# Refining a minibinder against the mitochondrial 10 kDa heat shock protein

The target was the mitochondrial 10 kDa heat shock protein.

Target sequence: IKFLPLFDRVLVERFTAETVTKGGIMLPEKSQGKVLQATVVAVGPGSVTQKGEIHPVSVKVGEKVLLPEYGGTKVILDDKDYFLFRDADILGKYVE

Starting minibinder: SREEIDRLFEEVYERLEELGRRVGDEEMARELRRVAERGRREGEAAAQRLLRAFNAFAMEIFYSEEDDAEELRRLQEAAERVFDTIMALLRAMQ

Predicted starting complex, target first:
Amino acid sequence: IKFLPLFDRVLVERFTAETVTKGGIMLPEKSQGKVLQATVVAVGPGSVTQKGEIHPVSVKVGEKVLLPEYGGTKVILDDKDYFLFRDADILGKYVE
Amino acid sequence: SREEIDRLFEEVYERLEELGRRVGDEEMARELRRVAERGRREGEAAAQRLLRAFNAFAMEIFYSEEDDAEELRRLQEAAERVFDTIMALLRAMQ
């Protein structure tokens, strides 16, 4: 990936339906919701404080995160869909 | 809507002009505007190219060392207005 998010933005790649159902659970045909699990693929430097210091984002490349149902903006890189979210809008990250 | 997309393109032009004045690079602002105008008929593909071109420019400006914290904040605010408008444009097309 040759895209670096600006400010406090985080670039993520949503899980596929196949990845979500890998444990043998089939998604209902009527499921209309987006997959809300994603992997962080790039992070911005954070926002600049009033003193000129950088307040870094809360997630790191490679972490798995839970996204809100709404928001985010699709960014197409090398014919693949990625999504850009504000760091503050990411609901949480999964830890091992 | 088409009217919202057209309004957002005009807003992108205005905010690019403001940024160009603040960084002292009005030629850059004109070049990015030409990118936006040339591709306006192409829809989302044009907005994606504009985002990438703007991102490359912003990286050159804002990831270099700057001694004046107040000036850095003002430049970031101007760049954020451009960036947010481009993101709104993409959202309206999606």

All structures and binding effects described here are computed predictions, not experimental measurements.

## Round 1: A58E and R91Y

In the starting binder, A58 on helix 3 rested against target L6, while R91 on helix 4 hydrogen-bonded to target T73. The double mutant scored below this parent.

It could not be placed reliably on the target. A charge beside leucine or the loss of arginine's hydrogen bond might have been responsible.

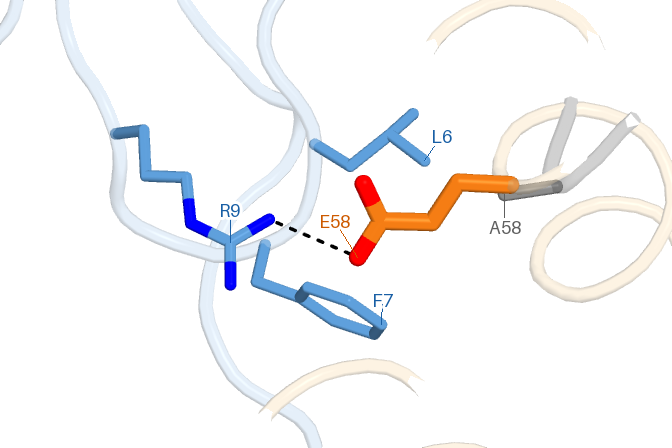
A58E near target L6, F7 and R9, with the old side chain gray, the new one orange and target residues blue. Dashes in these pictures mark polar contacts in a single prediction; a bond that most other predictions lack is treated as absent in the text.

## Round 2: L51F and F62Y

Both mutations fell on helix 3, where L51 touched target F3 and V75 and F62 had no consistent partner. The pair was predicted to bind better and became the parent.

F51 kept leucine's contacts and also reached target L84. Y62 met target F7 and P45 and hydrogen-bonded to the backbone of G46. Fuller hydrophobic packing, the added hydroxyl or both may have helped.

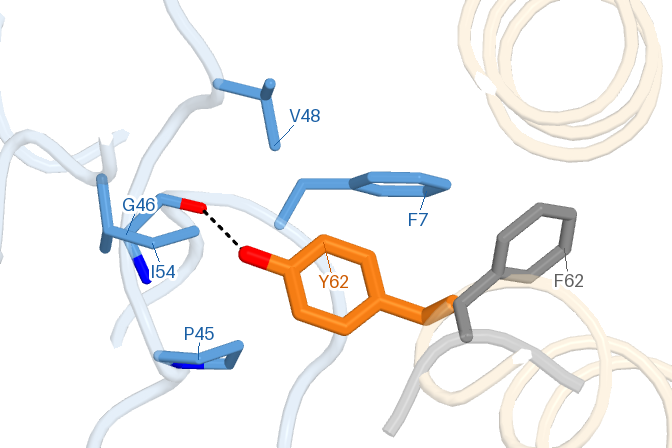
F62Y with target F7, P45, G46, V48 and I54.

## Round 3: Q48K

Q48, on helix 3, lay against target V75 and I76 and hydrogen-bonded to the backbone of K74 and I76. Lysine here was predicted to diminish binding sharply.

No dependable bound structure emerged. Glutamine's amide can both donate and accept hydrogen bonds, which probably suited the exposed strand backbone better than lysine's charged, donor-only tip.

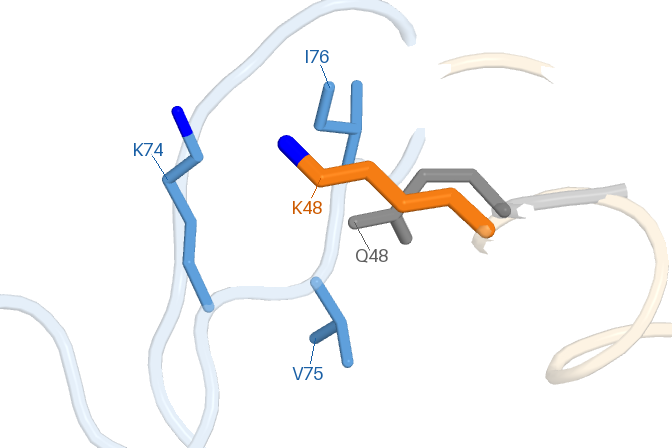
Q48K superimposed on the parent's pose, beside target K74, V75 and I76.

## Round 4: F83R

On helix 4, F83 nestled against target L6, F7 and R9. The arginine variant scored far below the parent.

Its placement was uncertain, but a positive charge would likely be unwelcome between hydrophobic side chains and the target's own arginine.

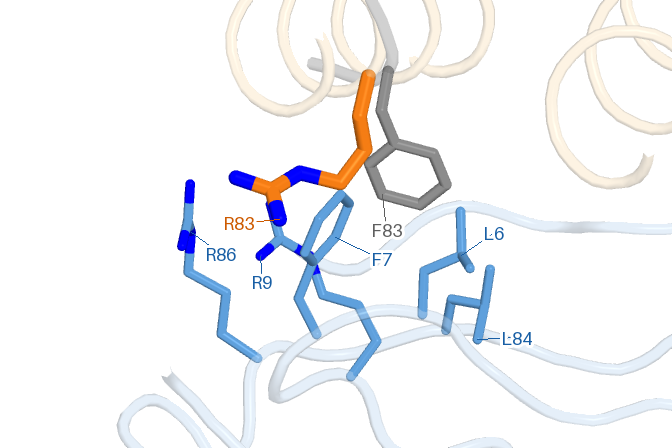
F83R superimposed on the parent's pose, among target L6, F7, R9, L84 and R86.

## Round 5: R52L and L90F

R52 on helix 3 hydrogen-bonded to the backbone of target I76 and leaned on L77, while L90 on helix 4 touched target T73. The predicted effect was strongly negative.

The complex was too uncertain to interpret. Leucine lacks arginine's polar tip, and phenylalanine may have crowded target T73, but their effects could not be separated.

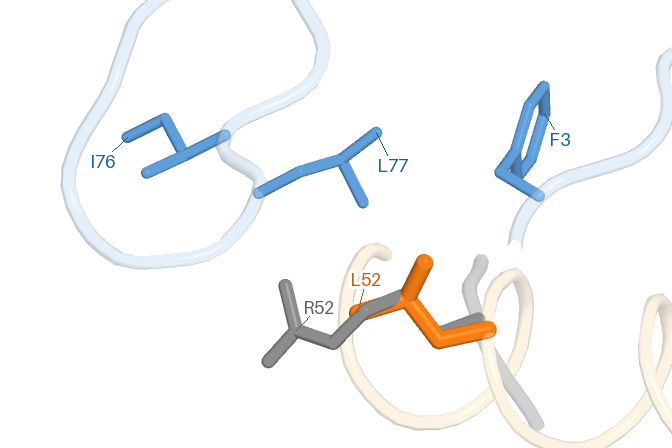
R52L with target F3, I76 and L77.

## Round 6: Q48M and A58F

In the parent, Q48 bonded to the target backbone at K74 and I76, and A58 touched target L6. Together, these mutations were predicted to bind worse.

M48 still contacted target V75 and I76 but made no hydrogen bonds, and binder R52 lost its backbone bond too. F58 reached target L6 and F7, while binder Y62 lost contact with F7. The new packing apparently did not repay these losses.

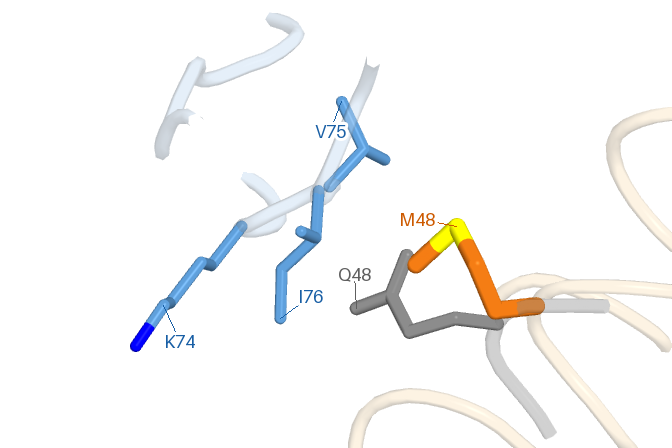
Q48M with target K74, V75 and I76.

## Round 7: R52M

This mutation altered only R52, the partner of target I76 and L77. Methionine scored far below the parent.

There was no trustworthy model of the complex. Since methionine is also long and flexible, arginine's charge or polar tip seemed to be what was missing.

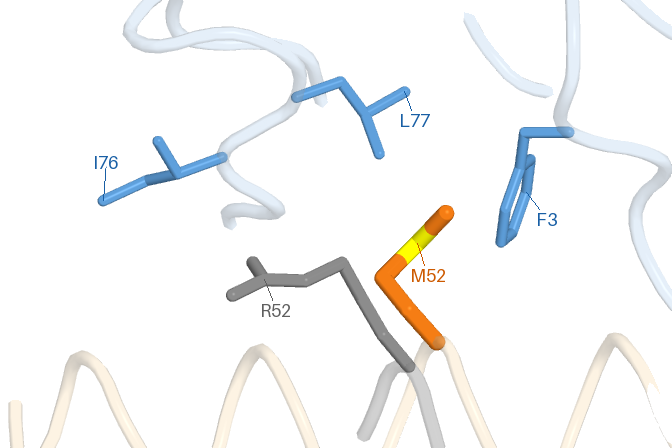
R52M with target F3, I76 and L77.

## Round 8: R52Y

Tyrosine next took the place of R52 beside target I76 and L77. This variant was predicted to bind much worse.

Again, no convincing binding arrangement appeared. A hydroxyl on a rigid ring was presumably a poor substitute for a flexible, positively charged side chain.

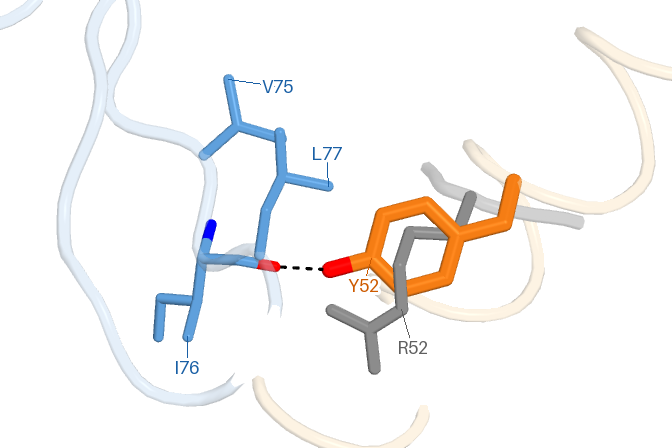
R52Y with target V75, I76 and L77.

## Round 9: F83L

Leucine replaced the F83 ring that sat against target L6, F7 and R9. The mutation was predicted to boost binding and was carried forward.

L83 retained those partners, while binder E80 gained packing against target R9 and binder M87 against target L84. The smaller side chain may have let helix 4 settle more snugly.

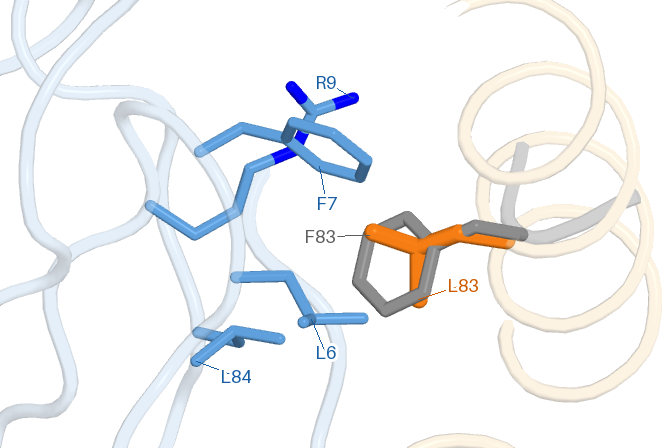
F83L with target L6, F7, R9 and L84.

## Round 10: R52E and A79P

R52 engaged target I76 and L77, whereas A79 on helix 4 only grazed target F7. The combination scored far below the parent.

E52 hardly reached arginine's partners, and binder Q48 lost its bond to target K74 and its contact with V75. P79 did pack against target F7, but proline tends to disrupt helices. Either charge reversal or helix strain could have contributed.

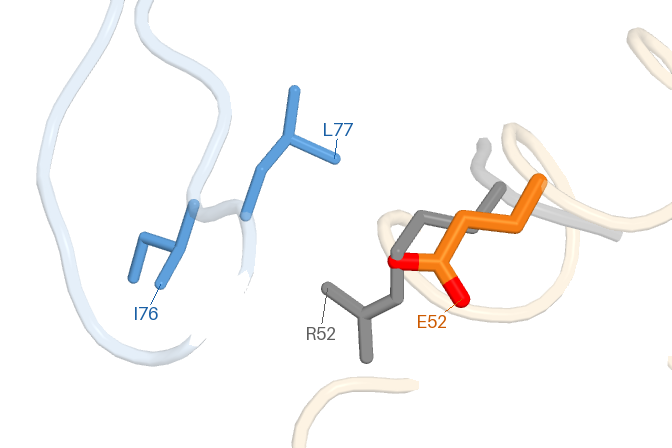
R52E with target I76 and L77.

## Round 11: Q48F and Y62N

Q48 held the target strand from K74 to I76, and Y62 lay against target F7 and P45. Changing both had a large negative predicted effect.

The binder's position could not be established. Phenylalanine cannot reproduce the amide's hydrogen bonds, and asparagine offers less packing surface than tyrosine, so both were plausible causes.

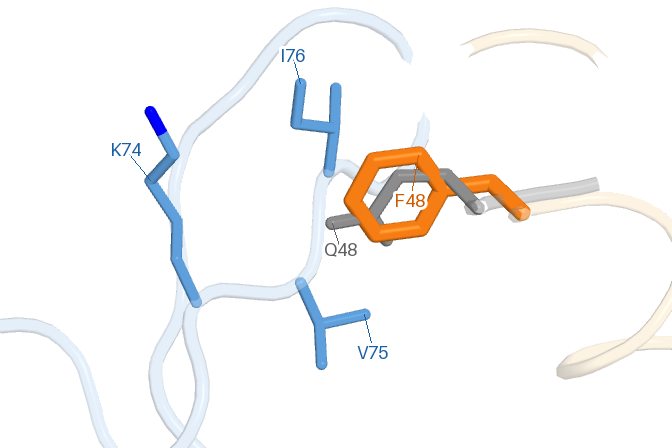
Q48F with target K74, V75 and I76.

## Round 12: A58M and L83S

A58 and L83 both touched target L6, with L83 also meeting F7 and R9. The variant scored about level with the parent, which was retained.

M58 stayed on target L6. S83 left that leucine but kept target F7 and hydrogen-bonded to R9. Binder E80 lost its salt bridge to target R9, while binder E44 gained one to target K74. These gains and losses may have cancelled out.

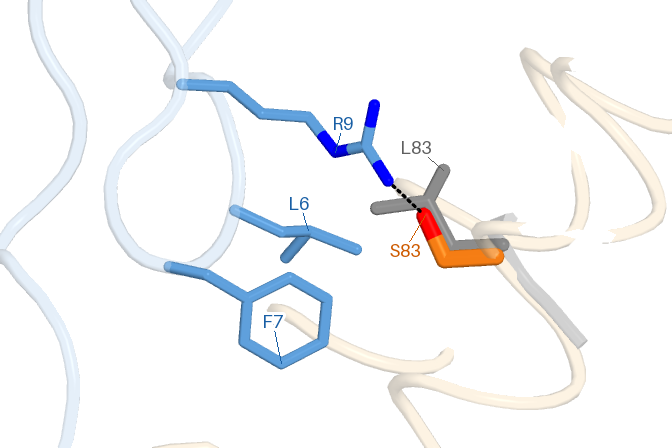
L83S with target L6, F7 and R9.

## Round 13: E44T

In the parent, E44 on helix 3 only brushed target K74. Threonine was predicted to diminish binding greatly.

T44 made no lasting contact with the target. Losing an attraction to the lysine may have mattered, though the contacts did not explain so large an effect.

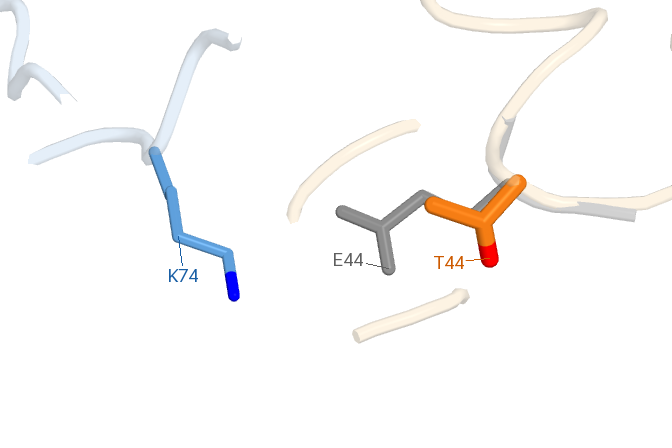
E44T with target K74.

## Round 14: E80Q

E80 on helix 4 touched target F7 and formed salt bridges with R9 and R86, despite lying near the target's negatively charged D8. Its neutral counterpart scored below the parent.

Q80 kept the F7 contact and hydrogen-bonded to target R9. The salt bridges were probably worth more than any relief from repulsion.

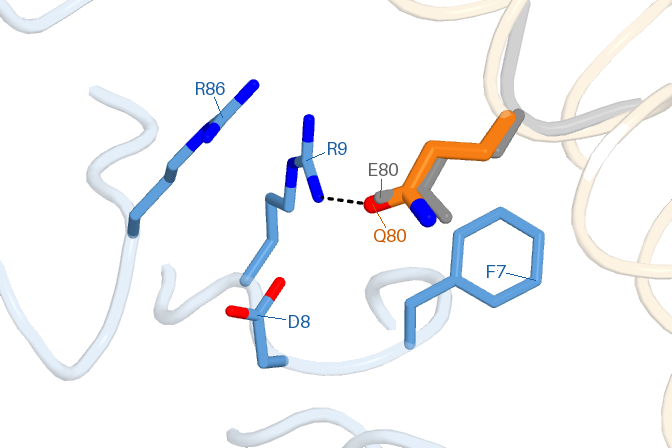
E80Q with target F7, D8, R9 and R86.

## Round 15: F54W

F54 on helix 3 made only glancing contact with target L6. With tryptophan there, the design was predicted to bind much worse.

W54 touched that leucine just as lightly, so the contacts offered no explanation. The larger ring may have disturbed the binder's own packing.

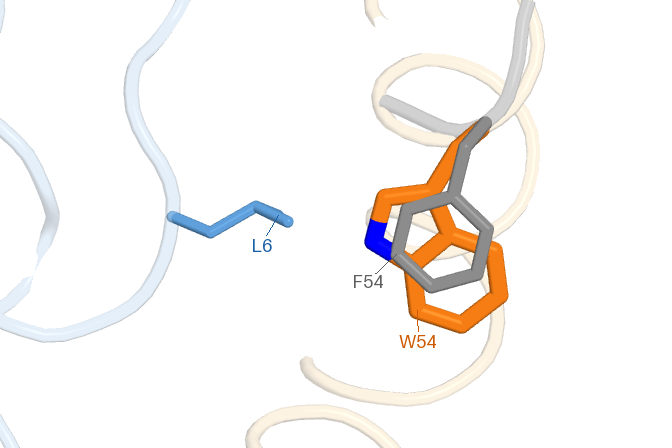
F54W with target L6.

## Round 16: E65V

E65 on helix 3 had no regular contact with the target. The predicted effect of valine was strongly positive, and this variant became the parent.

V65 had no steady partner either. Elsewhere, binder A69, L72 and Q76 gained contacts with target G52, V48 and S47, respectively, although some interactions disappeared, including the bridge from binder E80 to target R86. The benefit was probably indirect, perhaps from a shift in how helix 4 sat.

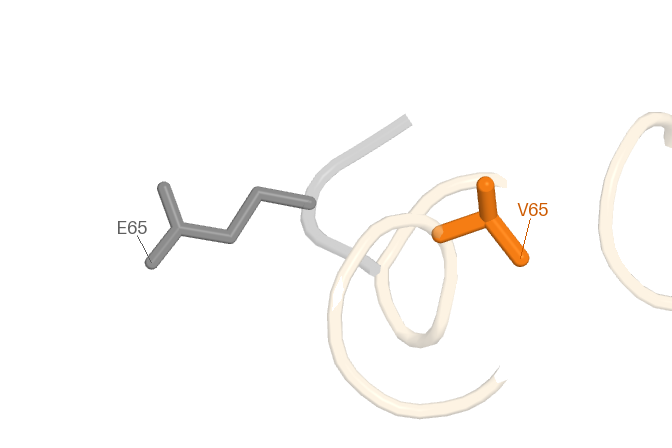
E65V, with no target residue near enough to show.

## Round 17: Q48N

This mutation shortened Q48, which bonded to the backbone of target K74 and I76 and touched V75. Predicted binding was essentially unchanged, and the parent stayed.

N48 kept only the hydrogen bond and packing with target I76, and binder R52 lost its bond to that residue. Meanwhile, binder E44 bridged to target K74 and binder M87 reached target V75. A shorter amide seemed sufficient, possibly helped by these new contacts.

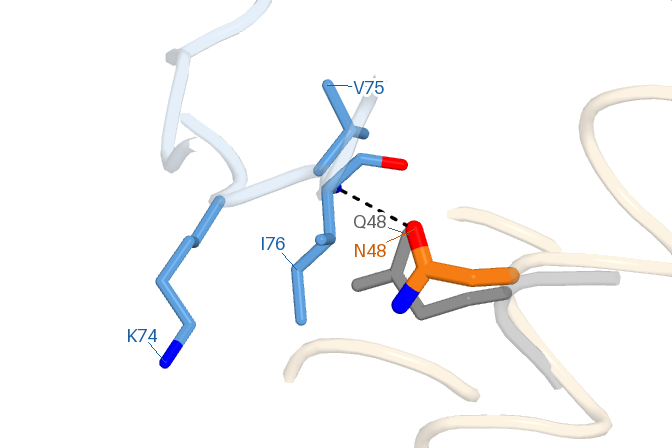
Q48N with target K74, V75 and I76.

## What this target wants from a binder

The best design came from round 16. It carried L51F, F62Y, E65V and F83L, and scored far above the starting binder, with a confidently predicted interface.

Final sequence: SREEIDRLFEEVYERLEELGRRVGDEEMARELRRVAERGRREGEAAAQRLFRAFNAFAMEIYYSVEDDAEELRRLQEAAERVLDTIMALLRAMQ

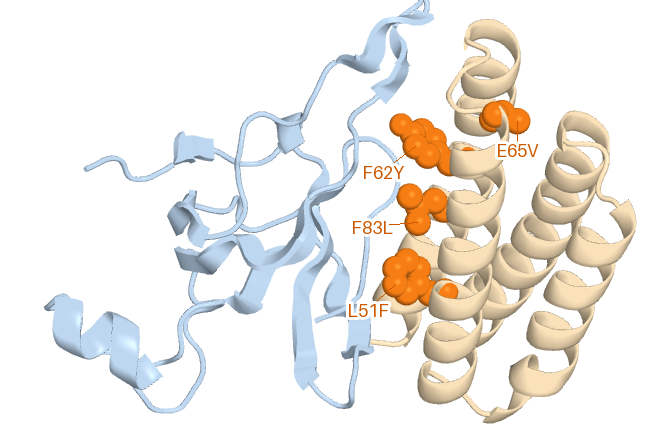
The final complex, with the target pale blue, the binder pale orange and the mutated side chains as orange spheres.

Along the target's K74 to L77 strand, the predictions favored an amide at binder position 48, arginine at 52 and glutamate at 44. Arginine's value probably went beyond its backbone hydrogen bond, which the Q48N variant lost at no net cost.

Over target F3, L4, L6 and F7, the favored surface was largely hydrophobic, with binder N55 adding a bond to the backbone of target L4. Binder F51 and Y62 were beneficial as a pair. Leucine beat phenylalanine at 83, although serine was tolerated alongside A58M. Target R9 and R86 were matched by acidic binder residues at 80 and 84, and valine was preferred to glutamate at 65 despite making no steady contact.

The predictions argued against lysine at binder position 48, replacing R52, arginine at 83, neutralizing E44 or E80, and tryptophan at 54. Hydrophobic residues at 48 and proline at 79 also looked unfavorable, but were tested only alongside other mutations.